Student: Which surface of the target, ribonuclease VapC from Nitrosomonadales, does this 63-residue minibinder cover?

The target sequence is: MLLIDTDIIIDAGRGDVQAKEFLGQVAAQHILAISTITRLELLAGCRNLREWNLTQIAVRQFTELELTTEISRIAVTLFEHYRLSHGIALADGLIAATALSNGIPLVSKNQRHFRFIENLNLLPYPPTP

The starting binder is: SKKERREELIEIMEEMFDETGDDVDNFAMFFVLLGIDNNGDDDDDDEVIDSMEEVIEIILDDD

Computed backbone of the complex, before any changes:
């Protein structure tokens, strides 16, 4: 199972060739998951009911990992460790906490946002040359 | 059969994907097709068929 960050999903939806090829490759080999935070971020970009309905259908193709008490506690711990030193953002903290709580790898375009987090299994993106 | 309906809907979506210019339409169709590759099991055919039919209906129910 792989946790896919919002940025890759947005890029693939816009037709980015690298993101589309990556997702097609890993979908054949892994269960693809998203955080509830990712669903909310994508829905927040919707301008009307039509876009809302299409986005919900797209999102439900992923396994959604809901926010739990453990995820909330881990996110607070990540903020205590990294907010002042590295400027960890709210959504990134919750997404990283989701990956840590479920013991699964995270894939994100924004490697710099996550690479400082100890014990996080951050996979390379773009994939290894 | 369900397999025949599934493949018919895939063909319809692939043709729509090439013809539409709307980013949200292409987004929804791409991820529904991606979900087919991720699941691939006969037990999930009903959900996949439902997803494809919903997307097609929304896109063709144009103003």
């Amino acid at each position: 199972m792989l946790l896919i960050d919002t940025d890759i999903i947005i890029d693939a939806g816009r037709g980015d060739v690298q993101a589309k090829e990556f997702l097609g490759q890993v979908a054949a080999q892994h269960i693809l998951a998203i955080s509830t935070i990712t669903r909310l971020e994508l829905l927040a970009g919707c301008r009307n009911l039509r876009e809302w309905n299409l986005t919900q259908i797209a999102v439900r193709q992923f396994t959604e990992l809901e926010l739990t008490t453990e995820i909330s506690r881990i996110a607070v711990t990540l903020f205590e460790h990294y907010r002042l030193s590295h400027g960890i953002a709210l959504a990134d903290g919750l997404i990283a906490a989701t990956a840590l709580s479920n013991g699964i790898p995270l894939v994100s375009k924004n490697q710099r946002h996550f690479r400082f987090i100890e014990n996080l299994n951050l996979l390379p993106y773009p994939p290894t040359p | 059969s369900k397999k025949e309906r599934r493949e018919e809907l895939i063909e319809i979506m692939e043709e729509m994907f090439d013809e539409t210019g709307d980013d949200v339409d292409n987004f929804a169709m791409f991820f529904v097709l991606l979900g087919i590759d991720n699941n691939g099991d006969d037990d999930d055919d009903d959900e996949v068929i439902d997803s494809m039919e919903e997307v097609i209906e929304i896109i063709l129910d144009d103003d």

Tutor: It covers a mostly helical patch, with hydrophobic side chains bordered by charged and polar ones. The binder's second helix lays Phe27 and Phe31 against target Ile9 and Ala58, while its third helix meets target Leu54, Ile57, Arg60 and Gln61. All structures and outcomes here are computed predictions, not assay measurements.

Student: Is binding increased, decreased or unchanged by D25Y, A28F and F30Y together?

Tutor: Greatly decreased, by prediction. In the starting second helix, Asp25 forms a salt bridge with target Arg50, Ala28 rests on target Leu54, and Phe30 lies against target Ala12 and Lys20. The mutant has no reliable pose, so lost charge pairing and crowding at position 28 are only plausible causes. The start remains the current lead.

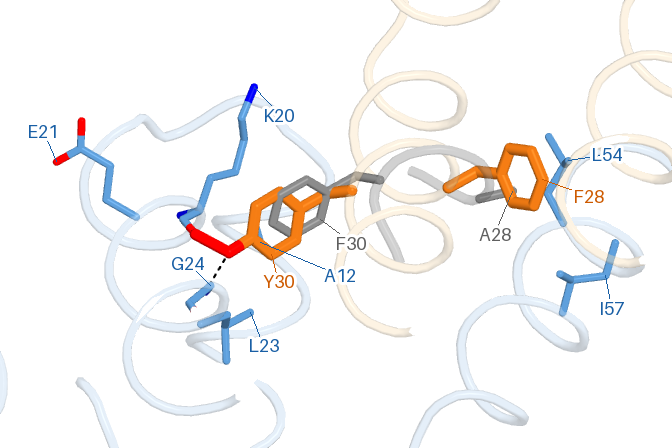
F30Y and A28F, with old side chains gray, new ones orange, and target residues including Ala12, Lys20 and Leu54 blue. Dashes in these pictures mark polar contacts in a single prediction; the discussion ignores those that don't recur across predictions.

Student: Would the F17H, D50Q mutant bind better or worse than the current lead?

Tutor: Neither; it is predicted to be about the same, and is not kept. Position 17, in the first helix, only grazes target Lys20 with either ring. In the third helix, Gln50 gives up a faint contact with target Arg60, and Glu54 slips off target Ile57, apparently at little cost.

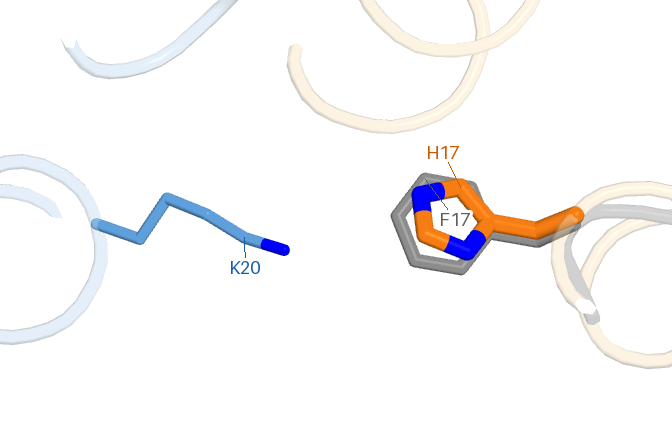
F17H beside target Lys20.

Student: Is the combination of F27Q, F31Y and V32W an upgrade?

Tutor: No, it's a large predicted downgrade, with no trustworthy placement. The lead's two phenylalanines share target Ile9 and Ala58, and its Val32 meets target Gln61. Glutamine may cover that greasy surface poorly, and tryptophan may be too bulky, but the three effects cannot be separated here.

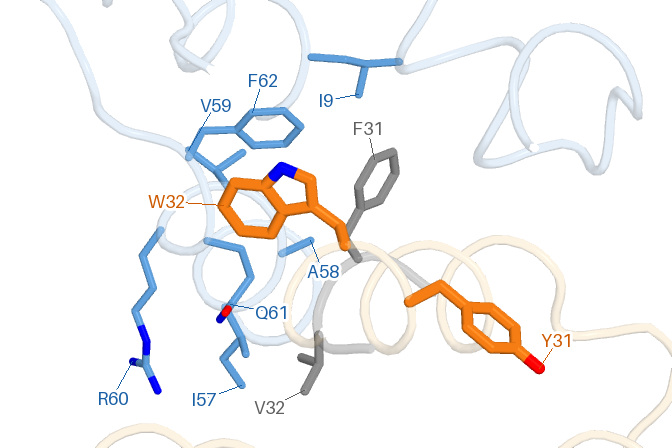
V32W and F31Y, laid onto the earlier design's pose, near target Ile9, Ala58, Gln61 and Phe62.

Student: Can a mutant with F31A, I58Q and I59V out-bind the current lead?

Tutor: No, it falls far short in the prediction. Binder Phe31 reaches target Ile9, Leu23, Ala58 and Phe62, whereas alanine reaches only Ala58 and Gln61. In the third helix, Gln58 keeps target Leu54 and adds a backbone hydrogen bond with target Arg50, while position 59 stays marginal. The missing ring probably leaves a gap that such gains cannot offset.

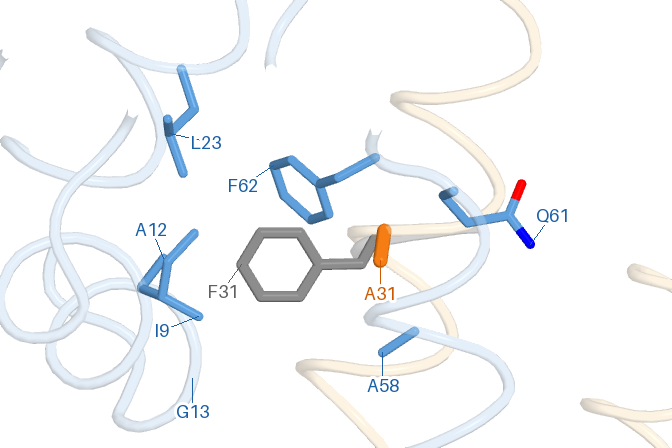
F31A among target Ile9, Leu23, Ala58, Gln61 and Phe62.

Student: Do D23Q, F27Q, A28G and V55I make this a better binder?

Tutor: No, a much worse one is predicted, and its position is unresolved. In the lead, Asp23 brushes target Gly13, Phe27 covers target Ile9, Gly13, Thr55 and Ala58, and Ala28 and Val55 meet target Leu54 and Ile57 respectively. Losing the ring is again a suspect, as is putting flexible glycine in a helix.

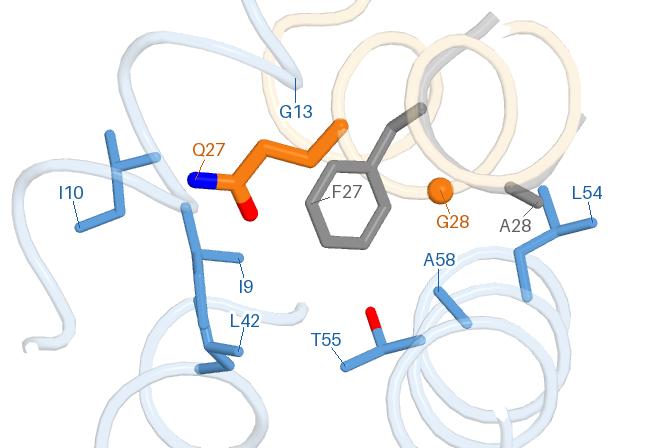
F27Q and A28G near target Ile9, Gly13, Leu54 and Ala58.

Student: How would you classify the effect of D25V with E54P on binding?

Tutor: As a large computed decrease. Binder Asp25 and Glu54 pair with target Arg50 and Arg60, and neither replacement carries a charge. Proline may also distort the third helix, although there is no dependable structure to check.

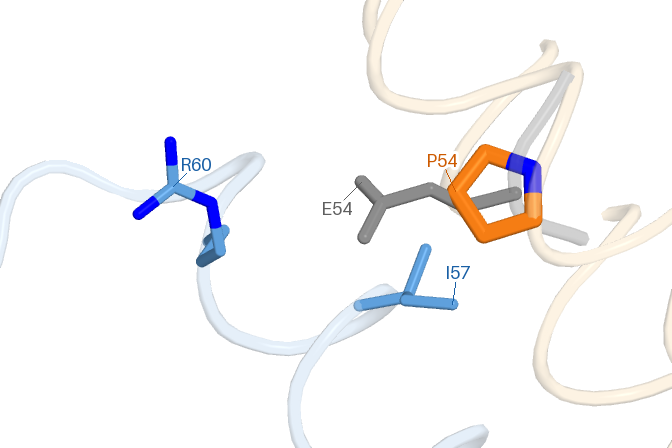
E54P beside target Ile57 and Arg60.

Student: Would V24N, F27M, V32G and D37Q give better or worse binding?

Tutor: Far worse than the lead, as modelled, with no settled pose. All four lie in the second helix, where Val24 meets target Glu51 and Leu54, and Asp37 skims target Ala27 and Ala28. Replacing binder Val24, Phe27 and Val32 together likely strips away much of the helix's fitted nonpolar face.

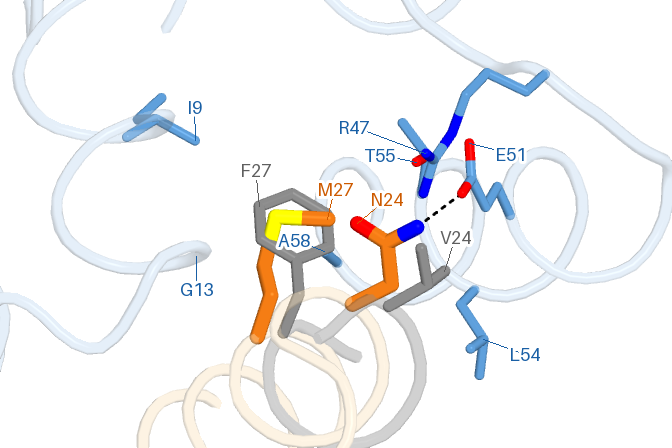
F27M and V24N near target Ile9, Gly13, Glu51 and Leu54.

Student: Is F31P with S51D an upgrade over the current lead?

Tutor: No, it's a steep predicted downgrade. Proline removes the ring lying against target Leu23 and Phe62 and probably disrupts the second helix. Binder Ser51 hydrogen-bonds to target Arg60 and Gln61, an arrangement aspartate may not reproduce. How this mutant would sit is uncertain.

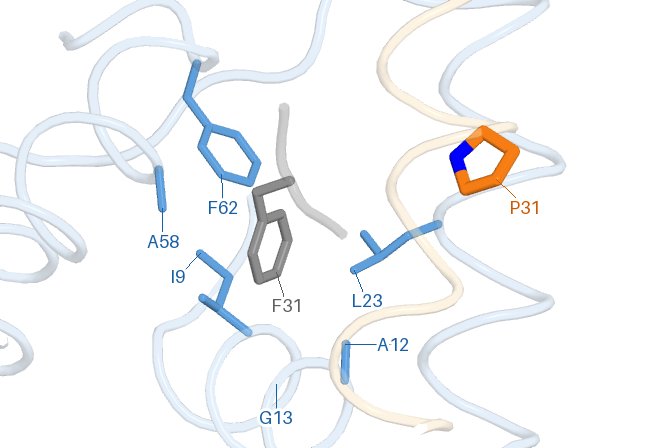
F31P, laid onto the earlier design's pose, among target Ile9, Leu23, Ala58 and Phe62.

Student: Can the V32R, D37K, E54K mutant out-bind the lead?

Tutor: No, it is expected to fall well short, and no convincing complex emerges. Lys54 puts a positive charge where glutamate pairs with target Arg60, which suggests repulsion. The other changes bring long, charged side chains to positions beside target Gln61, Ala27 and Ala28, and may contribute.

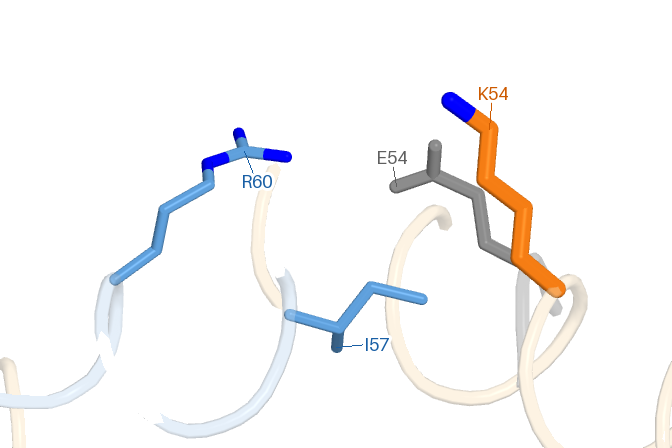
E54K beside target Ile57 and Arg60.

Student: Do V24I and D61A make a better binder?

Tutor: Yes, they are predicted to, and this becomes the current lead. Binder Ile24 meets target Glu51 and Leu54 just as valine does, perhaps filling the space more fully with its extra carbon. Position 61, in the third helix, has no lasting contact before or after, so the contacts don't establish which change helps.

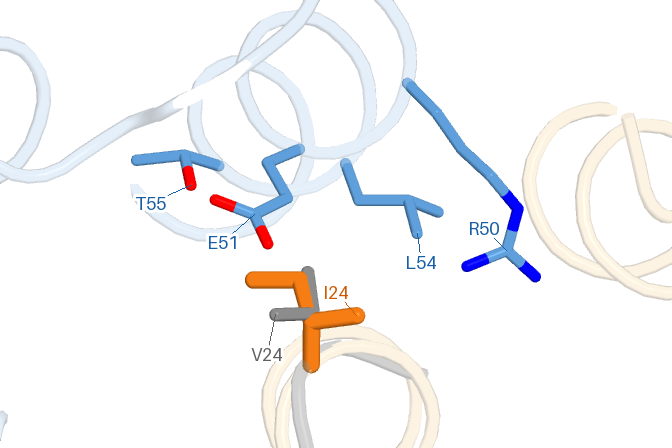
V24I near target Arg50, Glu51, Leu54 and Thr55.

Student: With D23E, D37S and D63Q added, is binding increased, decreased or unchanged?

Tutor: Increased, in the prediction, so all three are carried forward. The longer Glu23 lies against target Arg14, where aspartate only brushes target Gly13. An acid suits that positive neighbour, though no salt bridge is evident. Binder Ser37 remains marginal, Gln63 at the tail stays free, and Asp22 loses its bridge to target Arg50. The gain belongs to the set.

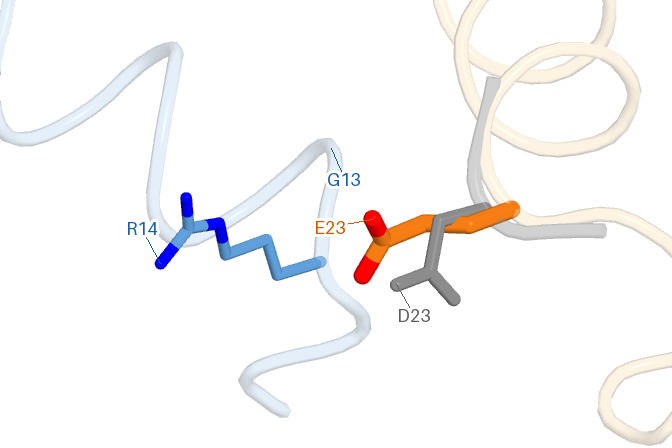
D23E beside target Gly13 and Arg14.

Student: Would F27Y with S37V bind better or worse than this lead?

Tutor: Worse, as computed. Binder Tyr27 keeps target Gly13 and Ala58 and picks up Thr55, but loses Ile9, suggesting that the hydroxyl shifts the ring. Val37 settles onto target Ala27 and Ala28 more fully than serine, while binder Val55 loses target Leu54.

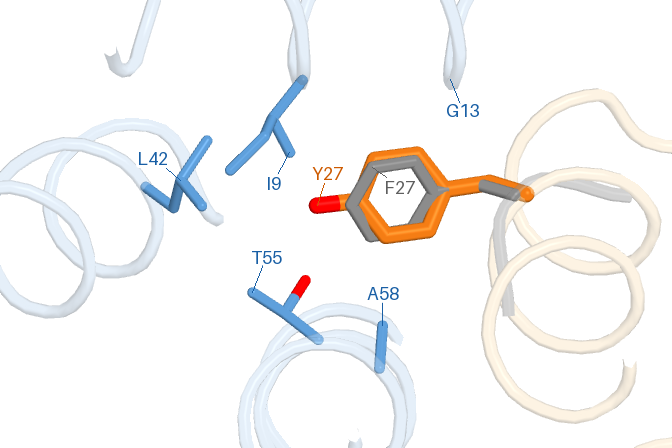
F27Y among target Ile9, Gly13, Leu42, Thr55 and Ala58.

Student: Is L34G with S37L an upgrade?

Tutor: No, the model makes it a severe downgrade. Binder Leu34 covers target Leu23 and Ala27, but neither Gly34 nor Leu37 holds a contact. Binder Asn38 also loses its hydrogen bonds to the backbone of target Ala27 and His30, and binder Phe30 leaves target Leu23. This end of the second helix seems to loosen.

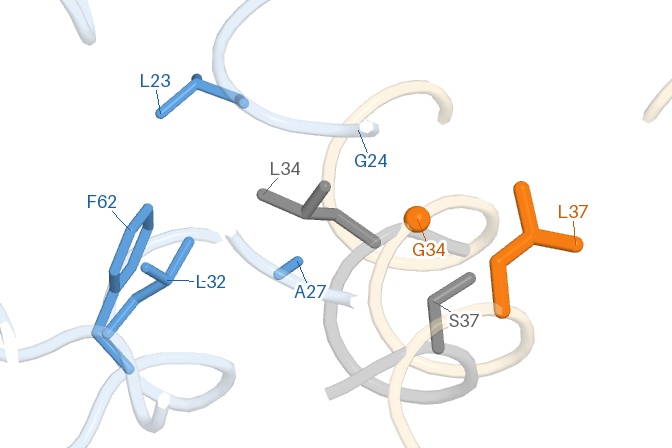
L34G and S37L near target Leu23, Ala27 and Phe62.

Student: Can E19R, F27L, L34F and E54V together beat the current lead?

Tutor: No, predicted binding falls far short. Arg19, in the first helix, stays clear of the target, Leu27 keeps the ring's partners, and Phe34 adds target Leu32 and Phe62. However, Val54 trades the salt bridge with target Arg60 for contact with Ile57. Hydrogen bonds also vanish from binder Asn38 to the target backbone and from binder Ser51 to target Gln61. The extra nonpolar contact apparently fails to compensate.

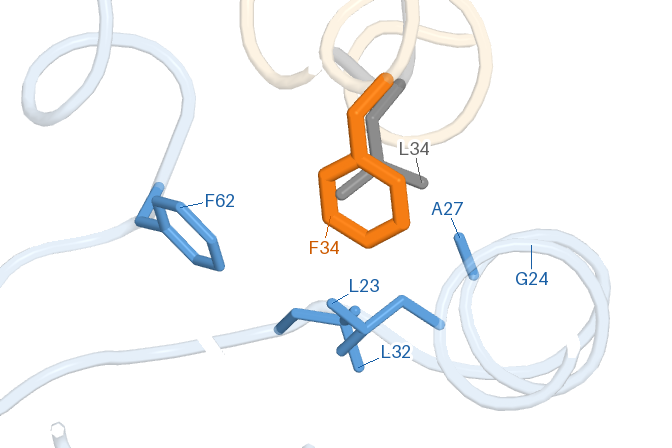
L34F among target Leu23, Ala27, Leu32 and Phe62.

Student: Do S37V, E54Q and V55H improve the binder?

Tutor: No, it is predicted to be much worse, with no clear docking position. Ser37 is peripheral in the lead, but Glu54 pairs with target Arg60, and Val55 rests on target Leu54 and Ile57. Neutralizing the acid and putting a polar ring against those hydrophobic residues could undermine the third helix's hold.

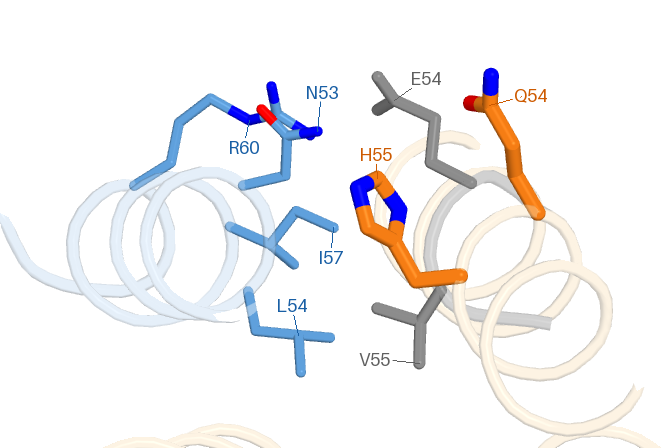
V55H and E54Q near target Asn53, Leu54, Ile57 and Arg60.

Student: How do you classify the effect of F31Y, I36A, N39V and G40E?

Tutor: Predicted binding is increased, making this the current lead. Binder Tyr31 keeps target Ile9, Leu23, Ala58 and Phe62 and adds a hydrogen bond to the backbone of Ile9. Helix position 36 and loop positions 39 and 40 stay off the target, while binder Asn38 swaps its hydrogen bonds for simple contact with target Ala27. A hydroxyl that finds a partner without displacing its ring is an attractive explanation, though it is not isolated. It also suggests that the earlier mutant containing F31Y suffers from F27Q or V32W.

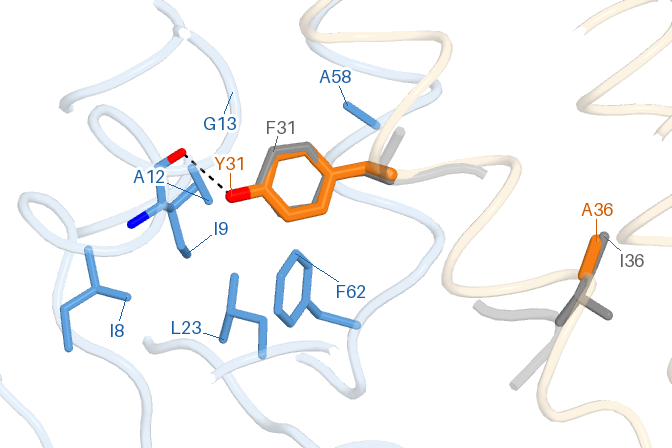
F31Y and I36A, with target Ile9, Leu23, Ala58 and Phe62.

Student: Would D46E with V48I bind better or worse?

Tutor: Neither; the prediction is about the same, and the lead stands. Both are conservative third-helix changes. Position 46 remains away from the interface, and Ile48 gains only a glancing touch on target Gln61.

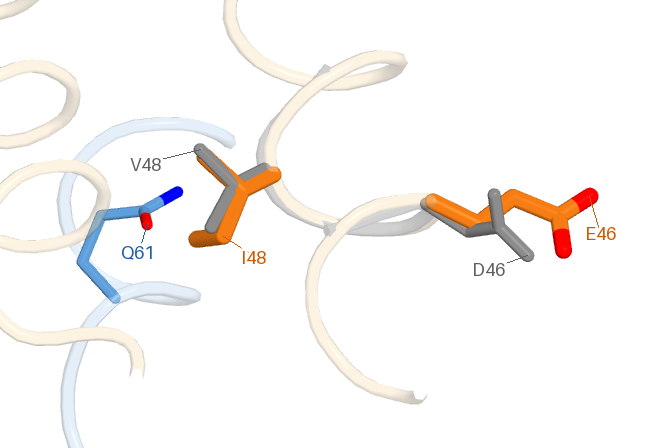
V48I and D46E, with target Gln61.

Student: Is S51I with E54D an upgrade?

Tutor: No, it's a predicted downgrade. Isoleucine lacks the hydroxyl with which binder Ser51 bonds to target Arg60 and Gln61. Asp54 keeps its charge but loses the bridge to target Arg60 and scarcely reaches Ile57, so length probably matters too. Binder Val55 also parts from target Leu54.

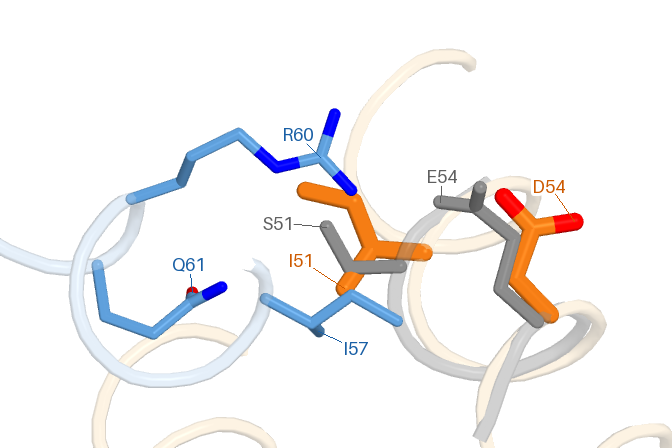
S51I and E54D beside target Ile57, Arg60 and Gln61.

Student: Can the D25T, Y31H, S51A mutant out-bind the current lead?

Tutor: No, it falls short as modelled. Binder Thr25 replaces the salt bridge to target Arg50 with a hydrogen bond. The smaller His31 still bonds to the backbone of target Ile9 but loses Leu23, and Ala51 cannot hydrogen-bond to target Arg60 or Gln61. Each may cost something, even though binder Phe27 gains target Leu42.

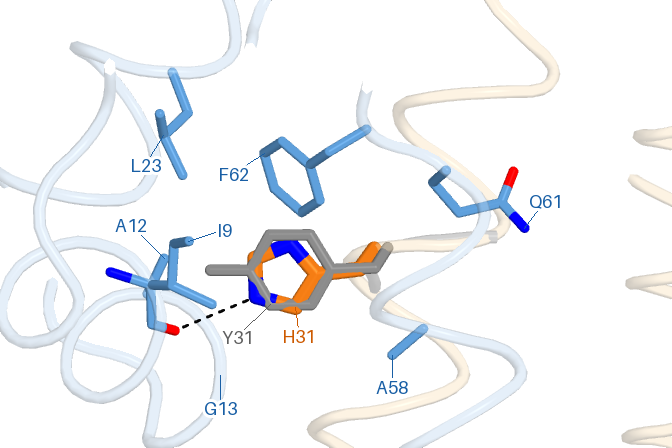
Y31H among target Ile9, Leu23, Ala58 and Phe62.

Student: Which design comes out best overall?

Tutor: The one carrying D23E, V24I, F31Y, I36A, D37S, N39V, G40E, D61A and D63Q, which is predicted to bind far better than the start.

Its sequence is: SKKERREELIEIMEEMFDETGDEIDNFAMFYVLLGASNVEDDDDDDEVIDSMEEVIEIILADQ

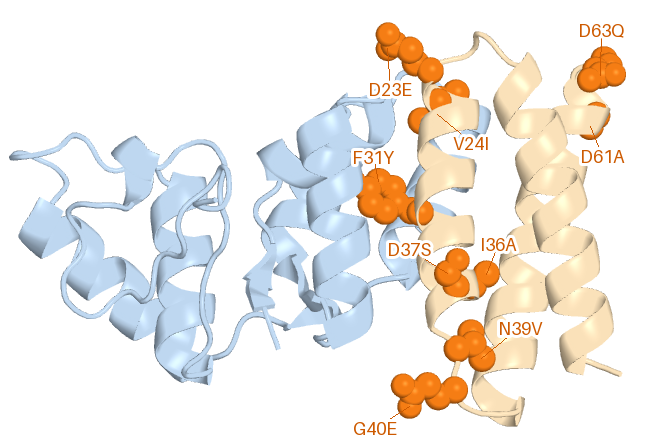
The whole final complex, with the target pale blue, the binder pale orange, and side chains that differ from the start as orange spheres.

Student: So what does this target want from a binder?

Tutor: The predictions favor a second helix with a fitted hydrophobic face. That means phenylalanine at 27 against target Ile9, Gly13 and Ala58, and a large ring at 31, with tyrosine able to reach the target backbone. Around them sit binder Ile24 and a small Ala28 on target Leu54, Phe30 on target Ala12 and Lys20, Val32 on target Gln61, and Leu34 on target Leu23 and Ala27. From the third helix, Val55 and Ile58 add cover for target Leu54.

At the rim, they favor acids at binder positions 25 and 62 for target Arg50, glutamate at 54 for target Arg60, and serine at 51 for target Arg60 and Gln61. They disfavor mutants that shrink the central rings, make position 27 more polar, put glycine or proline in the contacting helices, or give up the polar pairings at 25, 51 and 54. Because the changes come in groups, each single-position preference remains an inference.